Mutations in an antibody Fv modelled against a Hyphomicrobiales transporter

Target, a transporter from Hyphomicrobiales (possibly a single domain): MRFSARNILSGTILKVTRGATTAHVVVEVAPGRILTASITTEAVDDLDLRVGMAVAAVIKASDVMIAID

Starting Fv (heavy chain H: and light chain L:, each numbered sequentially; unprefixed residues are the target's): VH: EVQLQESGPGLVKPGGSLSLSCAASGFTFSDFFMSWVRQTPERGLEWVAYIFQLGSTHYAPSTVKGRFTVSRDNAKNTLYLQMNSLTSEDTAVYYCAATGYYGGKQITYWGQGTLVTVSS VL: DIQMTQSPASLSASVGDRVTITCRASENIYKYLAWYQQKPGKSPKLLVYNAKTLQEGVPSRFSGSGSGTDFSLTISSLQPEDFATYYCQHEYALPYTFGSGTKLEIK

In silico complex, binder last:
């Protein structure tokens, strides 16, 4: 499987929080570095996402913001 | 053949420290999140600590926080538990455990356990 | 933390009996419930995960059922090697707490 997204970060799921329609998935992508995904609860169930599971965070380049102090 | 082998000393005085290790073989250690679980006849099985593949940790909050440190060395296929300020409440059999996911299936391995006794 | 209430605490049964033990979670854990068997002097052995999925190598006389908060483990025809202590554990969110165990003894 190939993606047009330029940012693909391998990681491990640390936490899954289910809401009624929306779930949050916290992924560790490097030591001490986390990302939080907001996806449908249906997607969590369909992919059987679980704590400790190896995944990739896929981020479209246009969704990355750069900030400075 | 999959093995998880706990080691460490068996007897420590109250207030003392003890290091446990767990050597892994027969599987890809770096793909598994690791845990320590302890057991007594009175309290049964009790979760102690988890450490994820990249080093994030979770501890049982009130009994071990600040006193125990879990760590792993993926190059040496070894899980560690440093235990400080031990009390008699820490006397238990300590198990090393590994959990991973492959092809939609959960894989779980357990060590044989090692007895830690905290006594005067 | 999610509490697991397991019952009965002990059970006496004969070879050939059908046995059911139960486990209740204090909140919804969906399907994320495991059952373990432990014999004296041995480490726990995984029997069932995801409430109903038998671990490879586990005899078909074992079955798990339930979802949400109420779960059970059934042994359809008890064998001599099945006398042990059984534990449930949820695997929904850390910490993964265990039930207090059910000791299954020969009558």
């Amino acid at each position: 499987m190939r993606f047009s997204a330029r940012n693909i970060l391998s990681g491990t799921i640390l936490k899954v929080t289910r809401g009624a329609t929306t779930a949050h998935v916290v992924v560790e992508v490097a030591p001490g570095r986390i990302l939080t995904a907001s996806i449908t609860t249906e997607a969590v169930d369909d992919l059987d996402l679980r704590v400790g599971m190896a995944v990739a965070a896929v981020i479209k380049a246009s969704d990355v913001m750069i900030a400075i102090d | 053949e999959v093995q998880l082998q706990e080691s460490g000393p068996g007897l420590v005085k109250p207030g003392g420290s003890l290091s446990l290790s767990c050597a892994a073989s027969g599987f890809t250690f770096s793909d598994f999140f690791m845990s320590w679980v302890r057991q007594t006849p009175e309290r049964g099985l009790e979760w102690v600590a988890y450490i994820f593949q990249l080093g994030s940790t979770h501890y049982a909050p009130s009994t071990v926080k600040g006193r125990f440190t879990v760590s792993r060395d993926n190059a040496k296929n070894t899980l560690y538990l440093q235990m400080n300020s031990l009390t008699s409440e820490d006397t238990a059999v300590y198990y090393c455990a590994a959990t991973g996911y492959y092809g939609g299936k959960q894989i779980t391995y357990w060590g044989q356990g090692t007895l830690v006794t905290v006594s005067s | 933390d999610i509490q697991m209430t397991q019952s009965p605490a002990s059970l006496s049964a004969s070879v050939g009996d059908r046995v059911t033990i139960t486990c209740r979670a204090s909140e919804n854990i969906y399907k994320y419930l495991a059952w373990y068997q432990q014999k004296p002097g041995k480490s726990p052995k995984l029997l069932v995960y995801n409430a109903k999925t038998l671990q490879e190598g586990v005899p078909s006389r074992f079955s798990g059922s339930g979802s949400g908060t109420d779960f059970s483990l059934t042994i359809s025809s008890l064998q001599p090697e099945d006398f042990a202590t059984y534990y449930c554990q949820h695997e929904y969110a850390l910490p993964y707490t265990f039930g207090s165990g059910t000791k299954l003894e020969i009558k």

Every structure and binding effect described here was predicted by computation, not measured.

Step 1. L:Y30->H/L:Y32->D/L:Y92->F amounted to a large predicted downgrade in binding from the starting design, the first incumbent. In CDR-L1, L:Y30 had rested against target R18, while L:Y32 had hydrogen-bonded to R18 and D48 and lain against R50. L:Y92 in CDR-L3 had only grazed R18. The variant could not be placed reliably, so its contacts were unknown. A short aspartate could plausibly neither span those partners nor sit comfortably near the acidic D48.

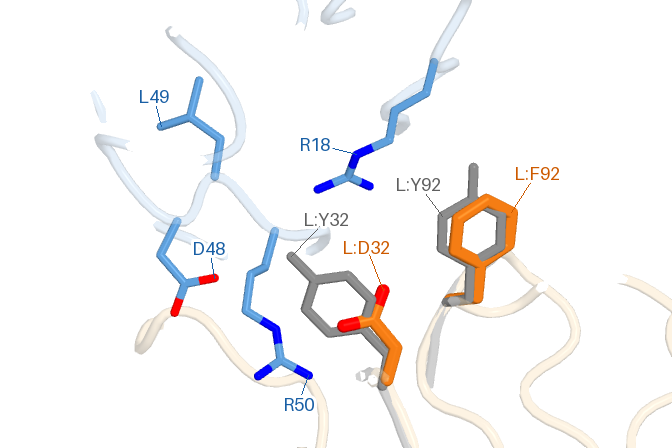
L:Y32->D and L:Y92->F laid onto the incumbent's pose near target R18, D48 and R50, with old side chains gray, new ones orange and target residues blue. These views use one predicted model apiece and draw its polar contacts as dashes; the description keeps to bonds found in a majority of the models.

Step 2. Carrying H:F52->Y/L:L94->P, the binder was severely impaired in predicted binding relative to the incumbent. H:F52 in CDR-H2 had nestled against target L14, V51 and G52, and L:L94 in CDR-L3 had also met V51. No dependable pose emerged. An added hydroxyl may have suited this nonpolar patch poorly, and proline may have altered the light-chain loop.

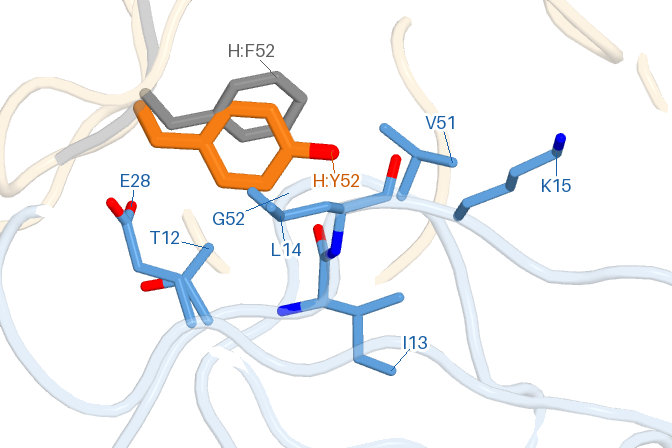
H:F52->Y laid onto the incumbent's pose near target L14, V51 and G52.

Step 3. The binder was modified by H:F33->Y/L:L94->I, and its predicted affinity fell steeply. H:F33 in CDR-H1 had only brushed target G52, and L:L94 had leaned on V51. Both mutations were conservative, yet the complex could not be modelled with confidence. The old contacts did not explain so large a loss.

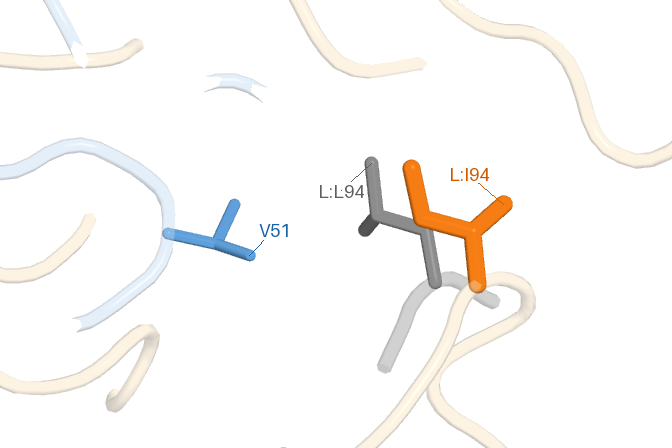
L:L94->I laid onto the incumbent's pose beside target V51.

Step 4. The predicted effect of H:F33->W/H:F52->H was much weaker binding. Both phenylalanines had been near target G52, with H:F52 also covering L14 and V51. The variant's position on the target was uncertain. Histidine offered a smaller, more polar ring to these aliphatic side chains, and tryptophan may have crowded its neighbours.

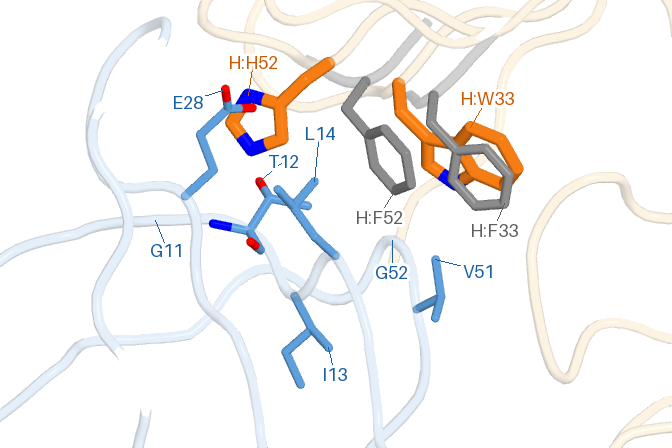
H:F52->H and H:F33->W with target L14, V51 and G52.

Step 5. H:F52->Y/H:Y101->T/L:Y30->F represented a major downgrade in computed binding. Besides altering the ring at target L14 and the ring at R18, it removed the CDR-H3 tyrosine that had stretched along R50, G52 and M53. Threonine probably could not cover as much surface, but with no trustworthy pose the loss could not be assigned to any one mutation.

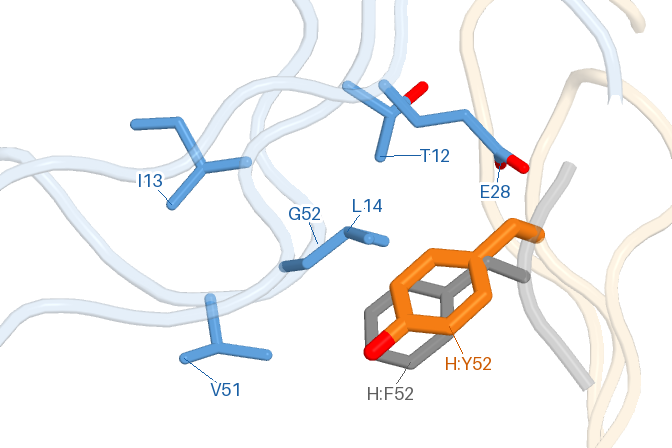
H:F52->Y with target L14, V51 and G52.

Step 6. With H:S56->R/L:K31->R, the binder was expected to bind far less well than the incumbent. H:S56 in CDR-H2 had touched target L14 and hydrogen-bonded to E28, and L:K31 in CDR-L1 had formed a salt bridge with D48. No reliable arrangement was found. Arginine matched both acidic partners in charge, so size or geometry was the more plausible difficulty, especially in place of a small serine.

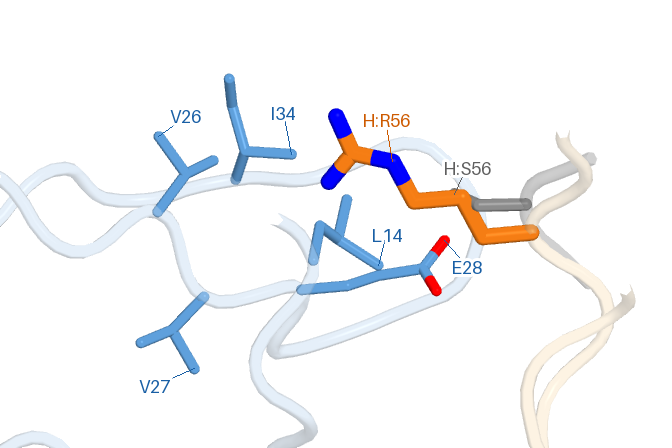
H:S56->R laid onto the incumbent's pose near target L14 and E28.

Step 7. H:L54->W/H:Y101->L/L:Y32->V was introduced, and predicted affinity dropped sharply. H:L54 in CDR-H2 had lain along the target strand at E28, V29 and A30, while both tyrosines had pressed against R50. The new contacts could not be established. Valine had no hydroxyl with which to keep the bonds from L:Y32 to R18 and D48, and tryptophan may have fitted the strand poorly.

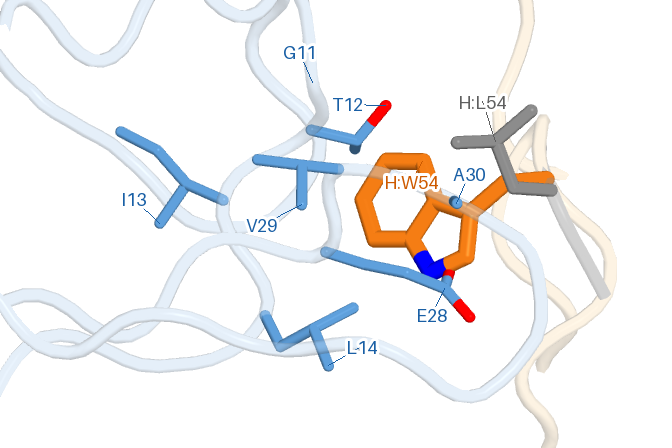
H:L54->W laid onto the incumbent's pose near target E28, V29 and A30.

Step 8. The expected result of H:F52->Q/L:Y30->L/L:L94->I was greatly weakened binding. The mutations took away the aromatic rings facing target L14 and R18 and reshaped the side chain at V51. The binding mode was again unresolved. A flexible, polar glutamine was probably a poor substitute for phenylalanine on a hydrophobic surface, although it was not tested alone.

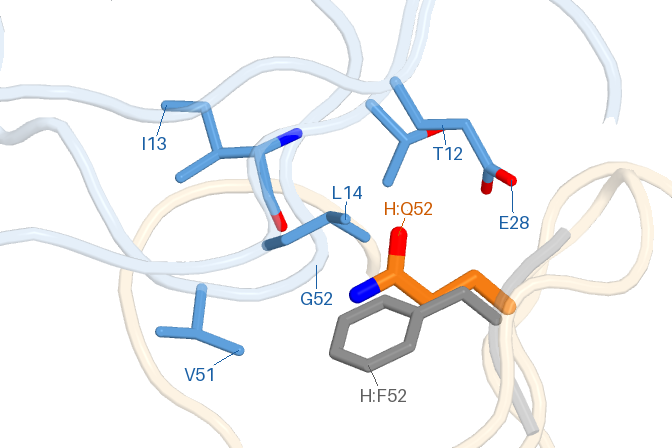
H:F52->Q laid onto the incumbent's pose near target L14, V51 and G52.

Step 9. H:Y102->A/L:Y96->F amounted to a clear upgrade in predicted binding. In CDR-L3, L:Y96 had scarcely reached target V51, whereas L:F96 packed against it. Removing the hydroxyl may have let the ring settle against this nonpolar side chain. H:102 in CDR-H3 made no persistent target contact before or after, but an indirect contribution could not be excluded. Both mutations were carried forward in the new incumbent.

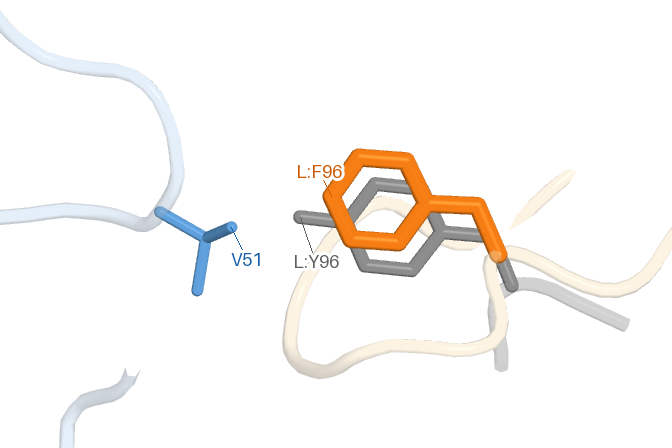
L:Y96->F beside target V51.

Step 10. Carrying L:I29->V/L:Y92->D/L:A93->D, the binder was essentially unchanged from the incumbent in predicted binding. In CDR-L3, L:D93 formed a salt bridge with target K15, where alanine had made no lasting contact. L:D92 kept the tyrosine's faint contacts with R18 and V51 but not V16, and L:29 in CDR-L1 stayed out of contact. The new charge pair brought no evident net benefit, and the incumbent was retained.

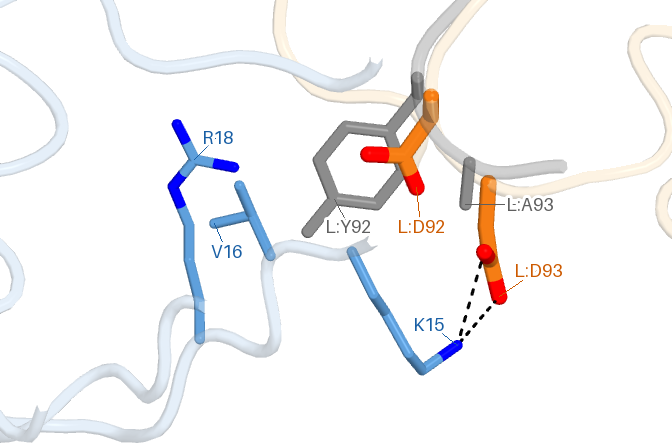
L:Y92->D and L:A93->D with target K15, V16 and R18.

Step 11. The binder received L:T53->S/L:A93->D, and its computed affinity held roughly steady. L:D93 again paired with target K15, while neither residue at L:53 in CDR-L2 engaged the target consistently. The salt bridge may have gained little more than it cost to strip water from the two charges. The incumbent stood.

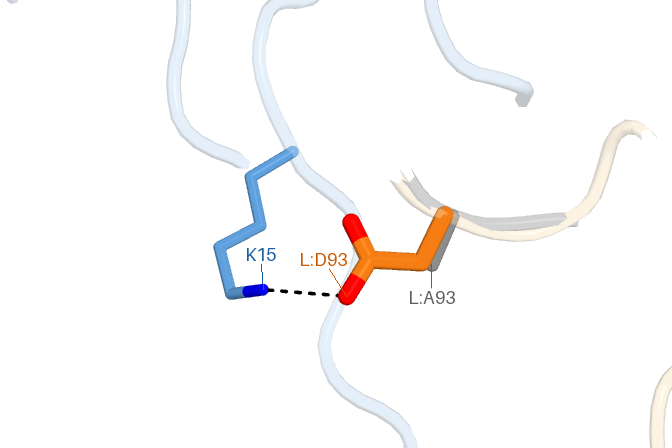
L:A93->D beside target K15.

Step 12. The predicted effect of H:F33->L/H:G100->R/L:A93->D was stronger binding. L:D93 once more bridged to target K15. H:L33 gave up the contact that phenylalanine had made with G52 in the incumbent, and H:100 in CDR-H3 had no stable target contact as glycine or arginine. Elsewhere, H:Q106 lost its hydrogen bond to R50.

These contacts did not explain the gain, since the same salt bridge had appeared in steps 10 and 11 without one. The heavy-chain mutations may have influenced loop shape, separately or together with L:D93. All three were carried forward in the new incumbent.

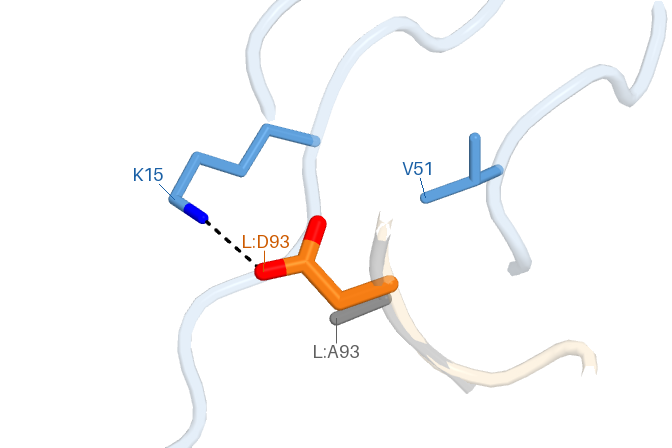
L:A93->D with target K15 and V51.

Step 13. L:I29->V/L:T53->S/L:Y92->D was about neutral for predicted binding. L:29 and L:53 still lacked steady contacts, and L:D92 only skimmed target R18 and V51, no longer reaching V16. L:E91 gained a backbone hydrogen bond to R50, while L:Y32 lost its bond to R18, changes that may have offset each other. The incumbent was kept.

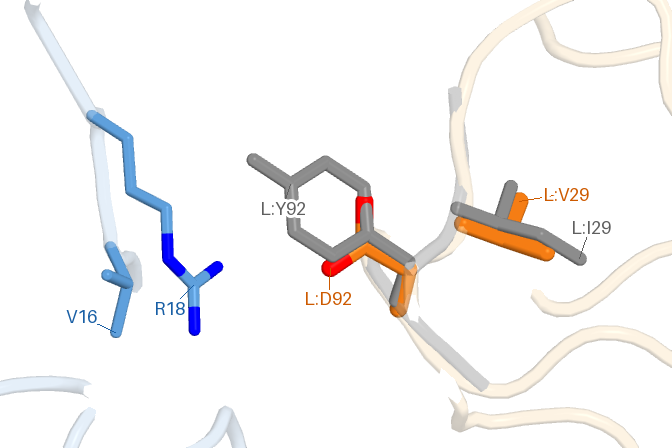
L:Y92->D and L:I29->V with target V16 and R18.

Step 14. Bearing H:Y101->D/L:K31->G/L:E91->W, the binder was heavily impaired in modelled binding compared with the incumbent. H:D101 exchanged the tyrosine's packing on target R50 and G52 for a salt bridge with R50. However, the salt bridges from L:K31 to D48 and from L:E91 in CDR-L3 to R50 both vanished, and neither replacement held a target contact. The new charge pair apparently could not compensate for the combined losses on this target loop.

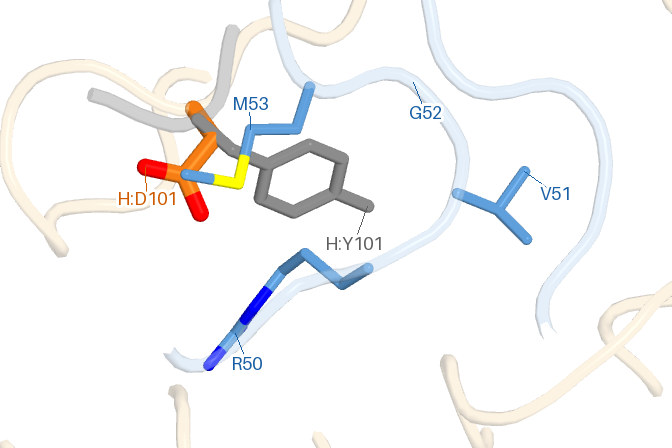
H:Y101->D with target R50, V51, G52 and M53.

Step 15. The binder was altered by H:S56->F/H:Y101->W/L:L94->I, and its predicted affinity fell. H:F56 still touched target L14 but lacked the side-chain and backbone hydrogen bonds that serine had made to E28. H:W101 kept R50 and lost G52, while L:I94 preserved the contact with V51. L:Y32 also switched its hydrogen bond from D48 to the backbone of L49. The larger rings thus added no partners, and the lost bonds to E28 were one plausible cause of the decline.

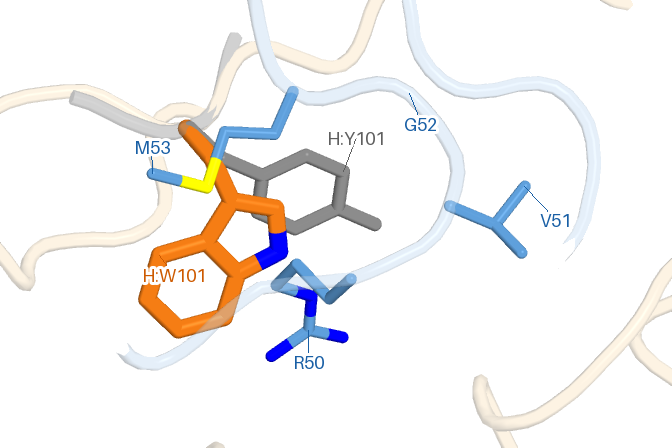
H:Y101->W with target R50, V51, G52 and M53.

Step 16. The computed consequence of H:F52->Y/H:S56->N was much weaker binding. H:Y52 kept target L14 and V51, reached T12 and hydrogen-bonded to the backbone of L14, but it left G52. H:N56 lay against L14 and E28 without the serine's hydrogen bonds. The new backbone bond evidently did not make up for the rearrangement, which suggested that the original pair fitted these strands more closely.

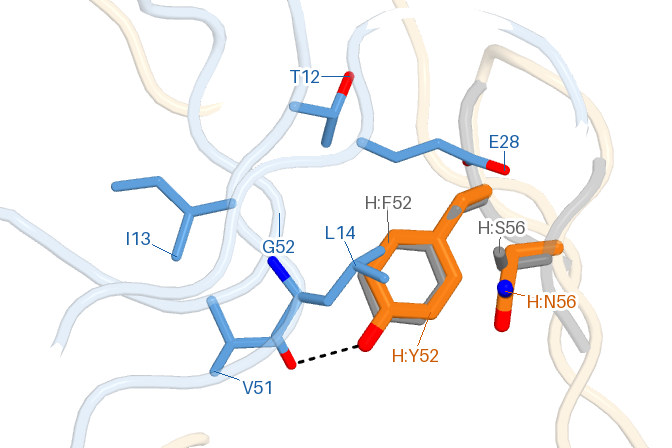
H:F52->Y and H:S56->N with target T12, L14, E28, V51 and G52.

Step 17. H:G55->S/H:Y101->L/L:Y32->R represented a downgrade in predicted binding. H:55 in CDR-H2 only grazed target E28 in either form. H:L101 kept R50 and G52 and added M53 and a backbone-to-backbone hydrogen bond with A54. L:R32 formed a salt bridge with D48 and bonded to the backbone of D48 and L49, but it lost the tyrosine's bond to R18 and pressed its positive charge close to R50.

Elsewhere, H:Q106 regained R50 and L:Y92 settled against R18, while H:Q53 lost its hydrogen bond to the G52 backbone. Charge repulsion and the lost bonds may have outweighed the additions.

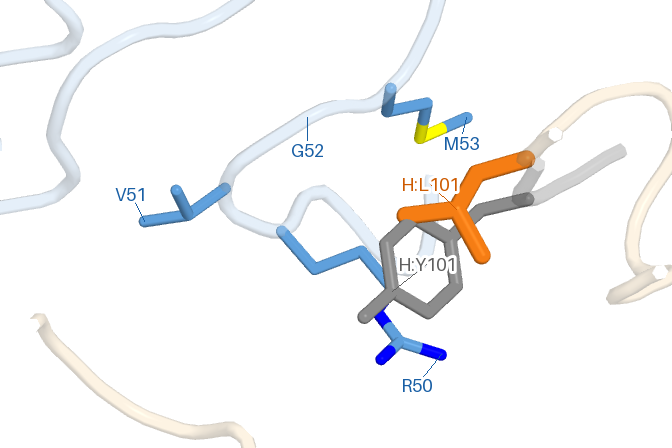
H:Y101->L with target R50, V51, G52 and M53.

Step 18. Carrying H:L54->W/H:S56->R/L:F96->W, the binder was far poorer than the incumbent in predicted binding. H:W54 lay on target A30 and P31, leaving E28 and V29. H:R56 kept L14, reached I34 and replaced the serine's hydrogen bonds to E28 with a salt bridge. L:W96 made only marginal contact with V51. L:Y32 lost its bonds to R18 and D48 and bonded to the L49 backbone, and L:N50 in CDR-L2 gained a bond to D48. The added bulk seemed to have disturbed the fit across both chains.

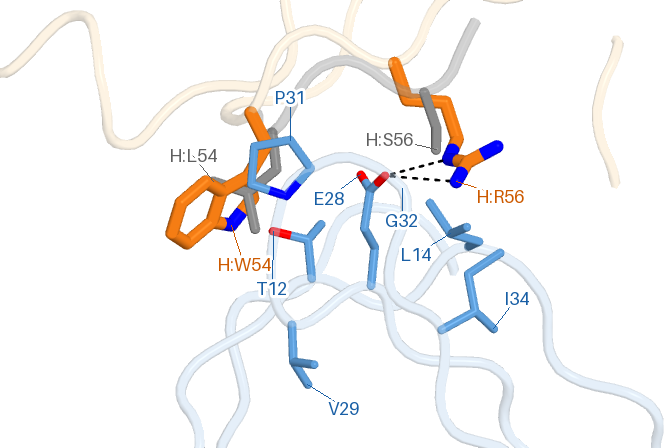
H:L54->W and H:S56->R with target L14, E28, V29, P31 and I34.

The best design overall was that of step 12, which carried H:F33->L/H:G100->R/H:Y102->A/L:A93->D/L:Y96->F. It was predicted to bind far better than the starting design, and its interface was modelled with moderate confidence.

Final Fv: VH: EVQLQESGPGLVKPGGSLSLSCAASGFTFSDFLMSWVRQTPERGLEWVAYIFQLGSTHYAPSTVKGRFTVSRDNAKNTLYLQMNSLTSEDTAVYYCAATRYAGGKQITYWGQGTLVTVSS VL: DIQMTQSPASLSASVGDRVTITCRASENIYKYLAWYQQKPGKSPKLLVYNAKTLQEGVPSRFSGSGSGTDFSLTISSLQPEDFATYYCQHEYDLPFTFGSGTKLEIK

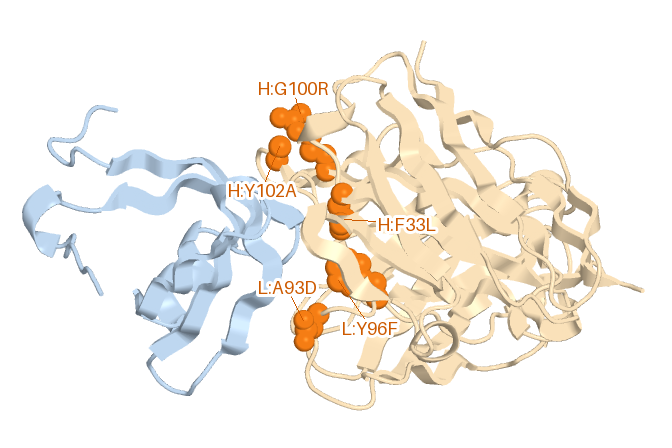
The final complex, with the target pale blue, the binder pale orange and side chains that differ from the start as orange spheres.

Because mutations were always combined, preferences at single positions remained inferences. On the target's L14, V51 and G52 patch, the predictions favored nonpolar side chains: phenylalanine at H:52 and L:96 and leucine at L:94. Along the neighbouring strands they favored leucine at H:54 against E28 to A30 and a small, hydrogen-bonding serine at H:56 for E28, with H:Q53 retained against T12 and the G52 backbone.

Around the charged loop from D48 to R50, the predictions favored complementary charges, with L:K31 facing D48 and L:E91 facing R50, supported by a hydrogen bond from L:N50 to R50. They also favored tyrosines at H:101, L:30 and L:32, whose rings could lie against the target's arginines, with L:Y32 additionally bonding to R18 and D48. Aspartate at L:93 was accommodated opposite K15 but did not appear sufficient for a gain. The favored designs also carried H:A102 and, later, H:L33 and H:R100, none with a steady target contact.

The predictions disfavored combinations that put polar groups at H:52, bulkier residues at H:54, H:56 or L:96, or a positive charge at L:32 beside R50, as well as those that gave up established salt bridges and hydrogen bonds for new ones.